Editing an antibody Fv against a cupin domain protein

The target was a cupin type-2 domain-containing protein from Desulfitibacter.

Target sequence: MVKTVDIKNVEWRPHPNPKCVKTYLKPLLTPADDPNLRTALMKIEPGGIIPAHTHETLEFFYFLEGEGIMTKGKVEEKAVPGQGVNVPLGITHGLKNETLYDLVFLSCFAPGNK

Starting Fv, numbered sequentially along each chain: VH: EVQLVESGGGLIQPGGSLRLSCAASGLNFSLYKMSWVRQAPGKGLEWVSVIGADGRTLYADSVKGRFTISRDNSKNTLYLQMNSLRAEDTAVYYCARLFTLNYSWGQGTLVTVSS VL: DIQMTQSPSSLSASVGDRVTITCQASQDISFLVNWYQQKPGKAPKLLIYDSTNLETGVPSRFSGSGSGTDFTFTISSLQPEDIATYYCQQRWNFPLTFGQGTRLEIK

Backbone model:
Amino acid sequence: MVKTVDIKNVEWRPHPNPKCVKTYLKPLLTPADDPNLRTALMKIEPGGIIPAHTHETLEFFYFLEGEGIMTKGKVEEKAVPGQGVNVPLGITHGLKNETLYDLVFLSCFAPGNK
Amino acid sequence: EVQLVESGGGLIQPGGSLRLSCAASGLNFSLYKMSWVRQAPGKGLEWVSVIGADGRTLYADSVKGRFTISRDNSKNTLYLQMNSLRAEDTAVYYCARLFTLNYSWGQGTLVTVSS
Amino acid sequence: DIQMTQSPSSLSASVGDRVTITCQASQDISFLVNWYQQKPGKAPKLLIYDSTNLETGVPSRFSGSGSGTDFTFTISSLQPEDIATYYCQQRWNFPLTFGQGTRLEIK
């Protein structure tokens, strides 16, 4: 079945990982829809953080609004609108908002049921 | 090693102006929000202002309209322009990173406002 | 604004004692509390970040706990070099606010 999600009809909810700070998401494609891919619109408010971590899924982020700092292994780089970033399996990564406005990005995880 | 070094403090009369500087080294300065925090003699710590990596600013109500925070990323330097100084602004002023797991403080610069 | 109410305001204890300092936030701030040590004439030094995490190079006798509104800082066995004023600080929202401080002395 073709699915359309209008983000105006989806509420922001806190990131389920309790270590995340001021991080919210709107689910788009969920594991109930498809086990192969999970997607969400993400928001990190000023001073918020997704702590550096590793995990066993492929991740892709596409930045839409604001600026962030992406940790890629030992390196920190600015993330800006229009950039897409892939995170291979086992690579330490994190994201933080060192600005005074919201950072908004699309997140994609494969497989989605992990 | 991250180092933050404040300068520009001194003695000034009420109503005067003073500009503080903070030279930063050992970090990619342009990526981080930076704050000023002050401590009046014998008193606790009071946050004064922050400037984000995006250049946006916020101020404590006690200094809003009188103080201006700014940064020059090409010089790795944070500034605090203080106008219309009052006796209650007398304090040691610290340059600090206070956010998102990268915490650093300078050693402070003393500002004394008295007749 | 978020108020941080720190207790006690001063404390005297013997070397080897367990010392406990508390902070209460005026609203839920999750785990976003830091603890600083400040010695006379020096800048504050971060000891504990985000309630429970020990900063690099800080001795293991220092610890923190709590979430929501109630936070605790503990020195498990007081040492002479621990004479200082201790501050909690919330980083949930601006303006950033500190507890009023706890002055620790050794008998």

All structures and binding effects described here were computed, not measured.

The first mutant, light R91I in CDR-L3, was predicted to be beneficial and became the running best. The arginine had hydrogen-bonded to the backbone of target G47, whereas isoleucine made no lasting contact. Heavy F99 gained packing against target N97, so the benefit may have been indirect.

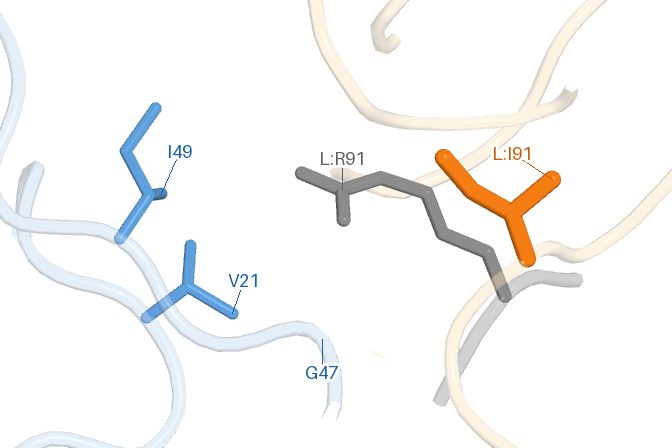
Light R91I near target V21, G47 and I49, with the old side chain gray, the new one orange and target residues blue. The close-ups each come from a single predicted structure, whose polar contacts are dashed; only those that persist from model to model count as bonds in the text.

With heavy L58S + light F31M, predicted affinity fell, and the pair was dropped. The small serine hardly reached target L100, and methionine lost the phenylalanine's packing against target V21. Heavy-chain contacts with target K96 and N97 also disappeared. Either edit could have been responsible.

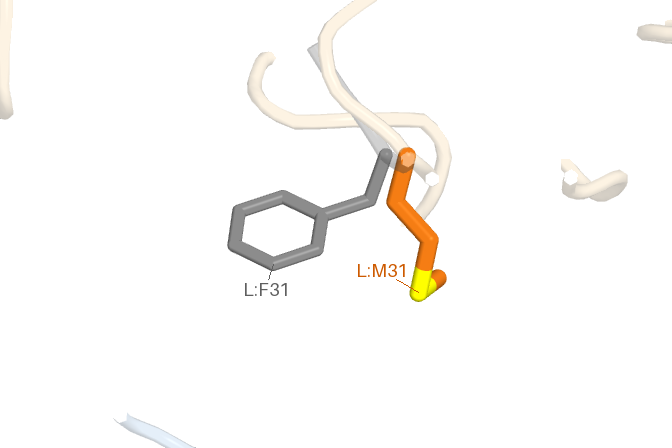
Light F31M, with the old binder overlaid on the new pose.

Heavy F99Y in CDR-H3 was predicted to be neutral and was not kept. Phenylalanine had lain against target G47, K96, N97 and E98, while tyrosine retained only E98. Much of that packing appeared dispensable.

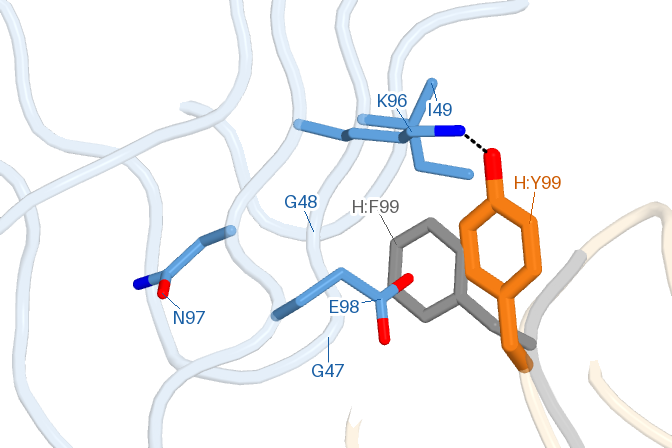
Heavy F99Y near target G47, K96, N97 and E98.

Heavy A53Y in CDR-H2 was expected to reduce affinity greatly and was discarded. Alanine had sat against target E98, their backbones hydrogen-bonded. A large ring may not have fitted so close an approach, but the mutant could not be placed reliably, leaving the cause uncertain.

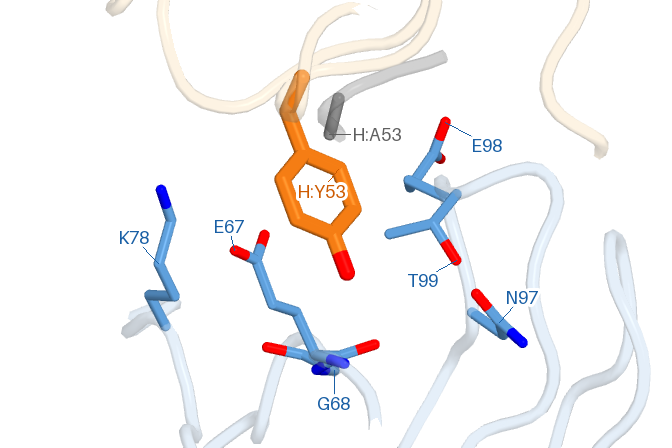
Heavy A53Y overlaid on the earlier pose, near target E67, N97, E98 and T99.

For heavy L101D + light S30R, the modelled interaction got stronger, and both edits entered the running best. Leucine had only grazed target I49, whereas aspartate formed a salt bridge with target K96. In CDR-L1, the long arginine hydrogen-bonded to the backbone of target P18 and C20, where serine had made no stable contact. These gains apparently outweighed some lost CDR-H3 packing, though neither edit was tested alone.

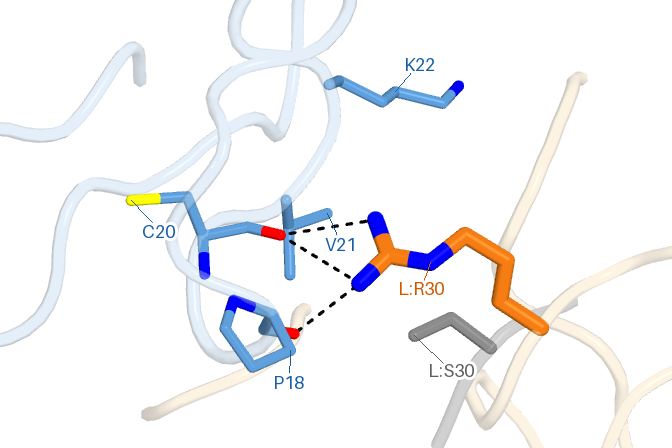
Light S30R near target P18, C20, V21 and K22.

Heavy K33G in CDR-H1 raised predicted affinity sharply and was carried forward. Glycine kept the backbone hydrogen bond to target E98, but gave up lysine's salt bridge and packing there, along with its bond to the target N97 backbone. Meanwhile, heavy F99 gained packing against target P46 and E98, and heavy L31 against target E76. The lysine may have cost more in crowding than its salt bridge repaid.

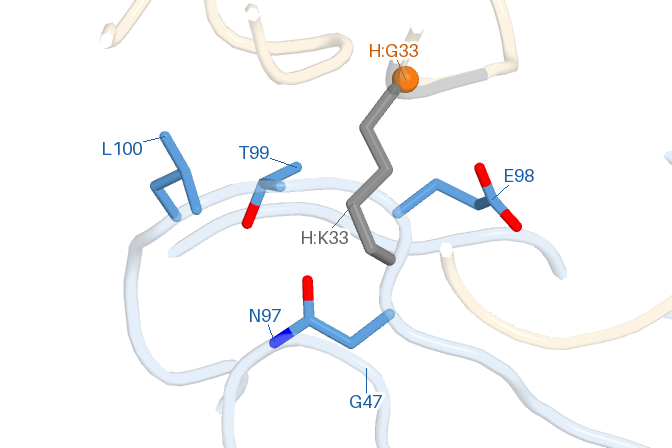
Heavy K33G near target G47, N97 and E98.

Heavy T100E + D101P was predicted to be strongly deleterious and was rejected. Threonine had hydrogen-bonded to target E98 through both backbone and side chain, while glutamate scarcely touched it. Proline lost the aspartate's contacts with target I49 and K96. Charge repulsion or a distorted CDR-H3 could have contributed, but the effects were not separated.

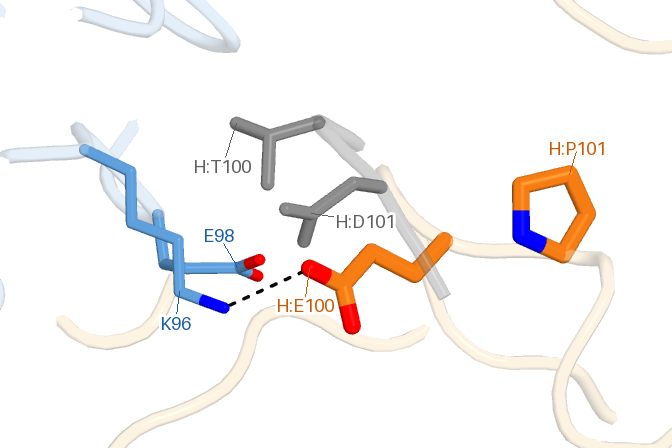
Heavy T100E + D101P near target K96 and E98, with the old binder overlaid on the new pose.

Heavy L31D + F99Q weakened the modelled interaction, so the running best stood. Aspartate gained a salt bridge with target K78, and glutamine a hydrogen bond to the target T99 backbone. Both packed less widely than the hydrophobic residues they replaced, suggesting that the polar gains did not cover the combined loss.

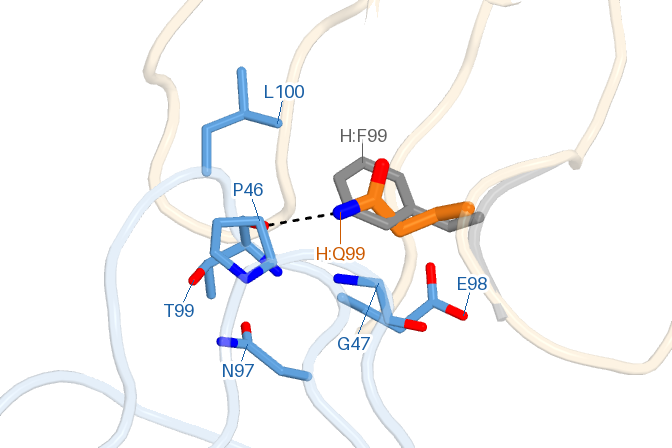
Heavy F99Q near target P46, G47, E98, T99 and L100.

After heavy L58M, predicted affinity was essentially unchanged, and leucine stayed. Both side chains rested against target L100, consistent with a nonpolar contact that tolerated different shapes.

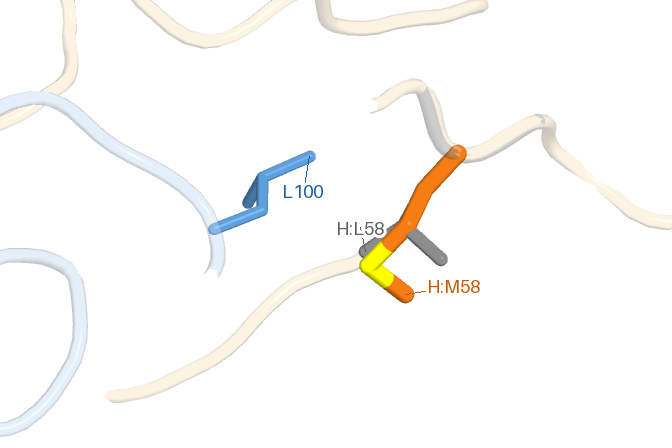
Heavy L58M beside target L100.

Heavy D101N was predicted to be neutral and was not adopted. Asparagine still packed against target I49, but lost both the salt bridge to target K96 and the like-charge encounter with target E98. Attraction and repulsion may have roughly cancelled, making the charge unnecessary.

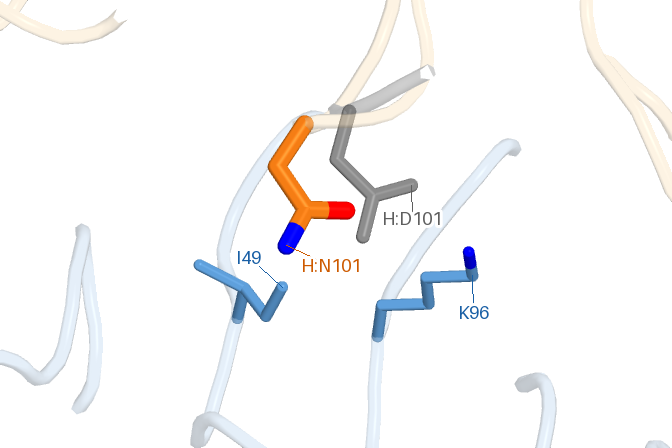
Heavy D101N near target I49 and K96.

With heavy G52E, the modelled interaction got much weaker, and glycine was retained. Glutamate added packing against target T99 and L100 and a hydrogen bond to the latter's backbone. However, heavy A53 lost its backbone bond and packing with target E98, heavy V50 lost target L100, and like charges approached elsewhere. Making room for a side chain probably displaced CDR-H2.

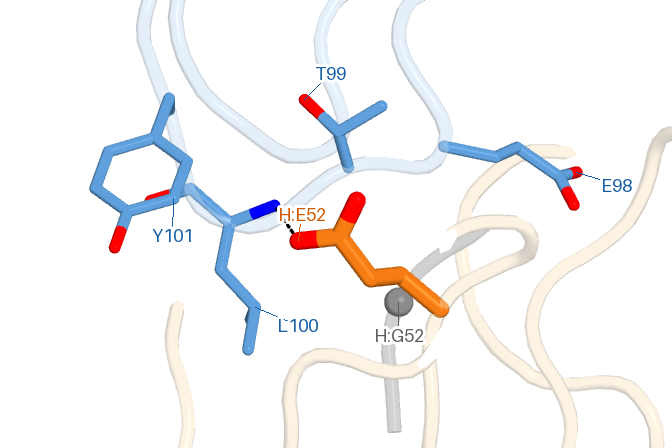
Heavy G52E near target E98, T99, L100 and Y101.

Heavy Y32E was expected to reduce affinity and was set aside. Tyrosine had packed against target I69 and E98 and hydrogen-bonded to target E76. Glutamate replaced these contacts with a probably repulsive negative charge near target E98, which also lost its bond to the heavy T100 backbone.

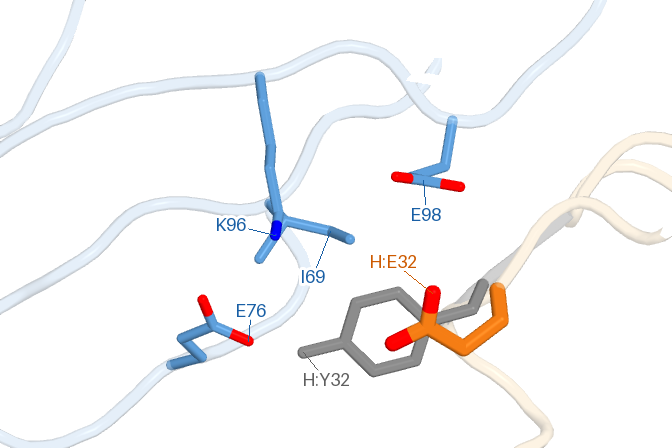
Heavy Y32E near target I69, E76, K96 and E98.

Light N93P lowered predicted affinity and was not kept. Target K22 lost its hydrogen bonds to both the asparagine and the backbone of light W92. Proline lacks a polar side chain, and its ring may also have reoriented the neighbouring backbone.

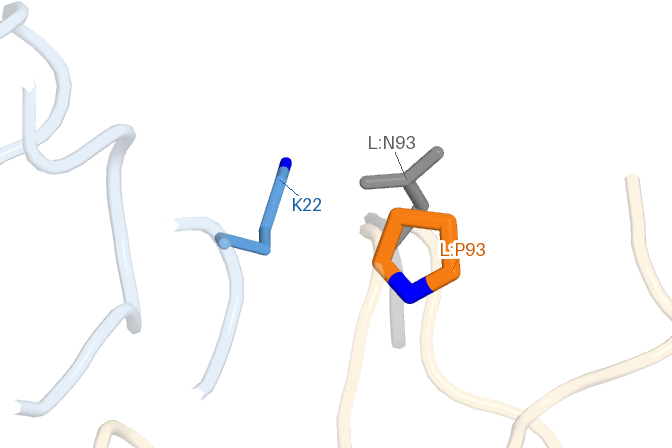
Light N93P beside target K22.

Heavy V50I left the modelled interaction about as strong as before, so valine remained. Isoleucine met target L100 just as valine had, and its extra carbon brought no new contact.

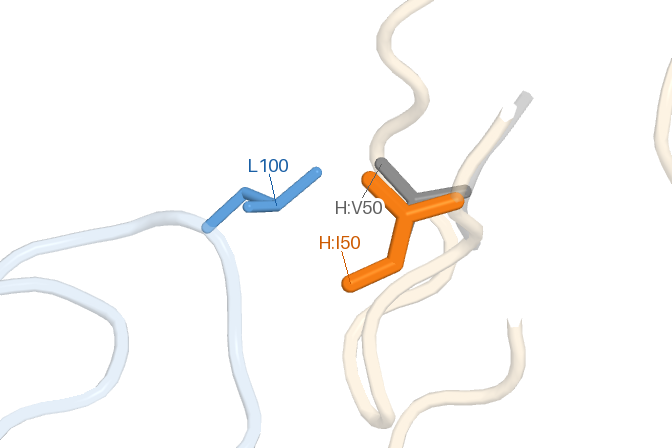
Heavy V50I beside target L100.

The heavy F99I mutant was predicted to be neutral and did not replace the running best. Isoleucine kept only target E98 from the ring's broad footprint, while heavy Y32 gained packing and a hydrogen bond with target K96, perhaps in compensation.

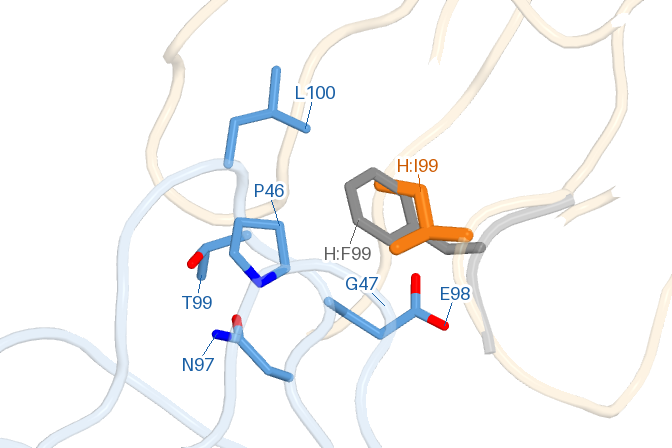
Heavy F99I near target P46, G47, E98, T99 and L100.

Heavy V50Y was predicted to be deleterious and was dropped. Tyrosine still touched target L100 and added a hydrogen bond to the target E98 backbone, but heavy F99 lost its packing along target E98, T99 and L100. The bulky ring seemed to crowd out a neighbour, as isoleucine had not.

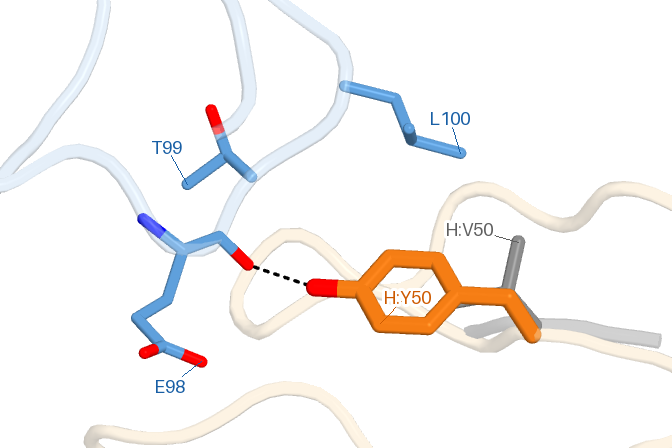
Heavy V50Y near target E98, T99 and L100.

For heavy R56K + D101G, predicted affinity fell, and neither edit was kept. Lysine preserved the packing against target L100 and Y101. Glycine lost the salt bridge to target K96 and most contact with target I49, and the heavy T100 backbone let go of target E98. A looser CDR-H3 was a plausible cause, although the lysine could not be excluded.

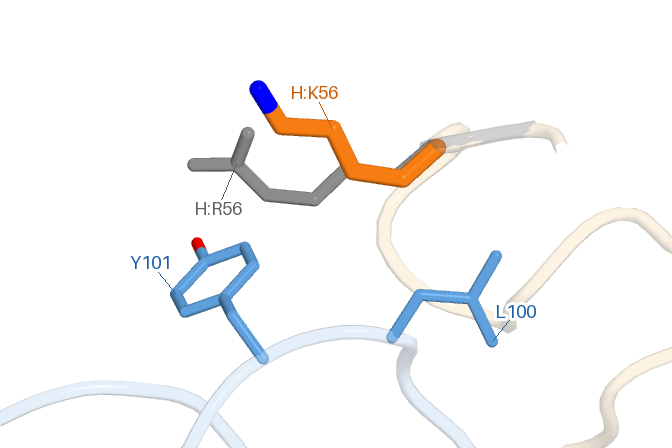
Heavy R56K near target L100 and Y101.

Heavy D54W was expected to reduce affinity substantially and was rejected. Tryptophan kept contact with target T99 and reached target E67 and K78, but lost the aspartate's hydrogen bond to the target L100 backbone. Extra surface apparently could not replace a compact polar anchor.

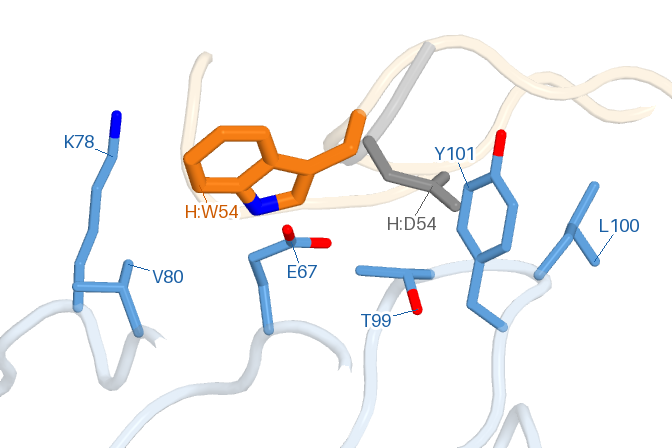
Heavy D54W near target E67, K78, T99 and L100.

The best design overall combined heavy K33G + L101D with light S30R + R91I. Its interface was modelled with confidence, and its predicted affinity was far above that of the starting Fv.

Final sequence: VH: EVQLVESGGGLIQPGGSLRLSCAASGLNFSLYGMSWVRQAPGKGLEWVSVIGADGRTLYADSVKGRFTISRDNSKNTLYLQMNSLRAEDTAVYYCARLFTDNYSWGQGTLVTVSS VL: DIQMTQSPSSLSASVGDRVTITCQASQDIRFLVNWYQQKPGKAPKLLIYDSTNLETGVPSRFSGSGSGTDFTFTISSLQPEDIATYYCQQIWNFPLTFGQGTRLEIK

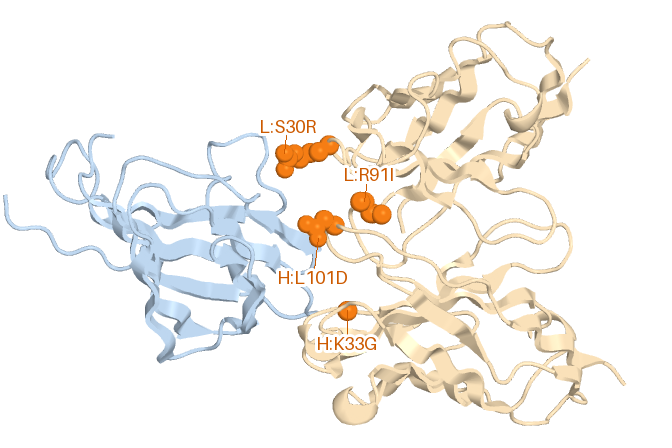
The final complex, with the target pale blue, the binder pale orange and side chains that differ from the start as orange spheres.

Overall, the predictions favored a close fit around the target loop from E98 to Y101. Target E98 was held by the backbones of heavy G33, A53 and T100, with heavy Y32 alongside. Small residues were preferred at heavy 33, 52 and 53, and a compact hydrogen-bond acceptor at heavy 54. Around target L100, moderately sized hydrophobic side chains suited heavy 50 and 58, with heavy R56 and light F94 adding packing. Heavy 99 accepted phenylalanine, tyrosine or isoleucine, and heavy 101 aspartate or asparagine.

On the light chain, the favored design had arginine at 30 reaching the target backbone, nonpolar residues at 31 and 32 against target V21, isoleucine rather than arginine at 91, and W92 and N93 bonding to target K22. The predictions argued against large side chains at heavy 50, 53 and 54, glutamate at heavy 32 or 52, proline at light 93, and new contacts bought at the expense of existing backbone hydrogen bonds.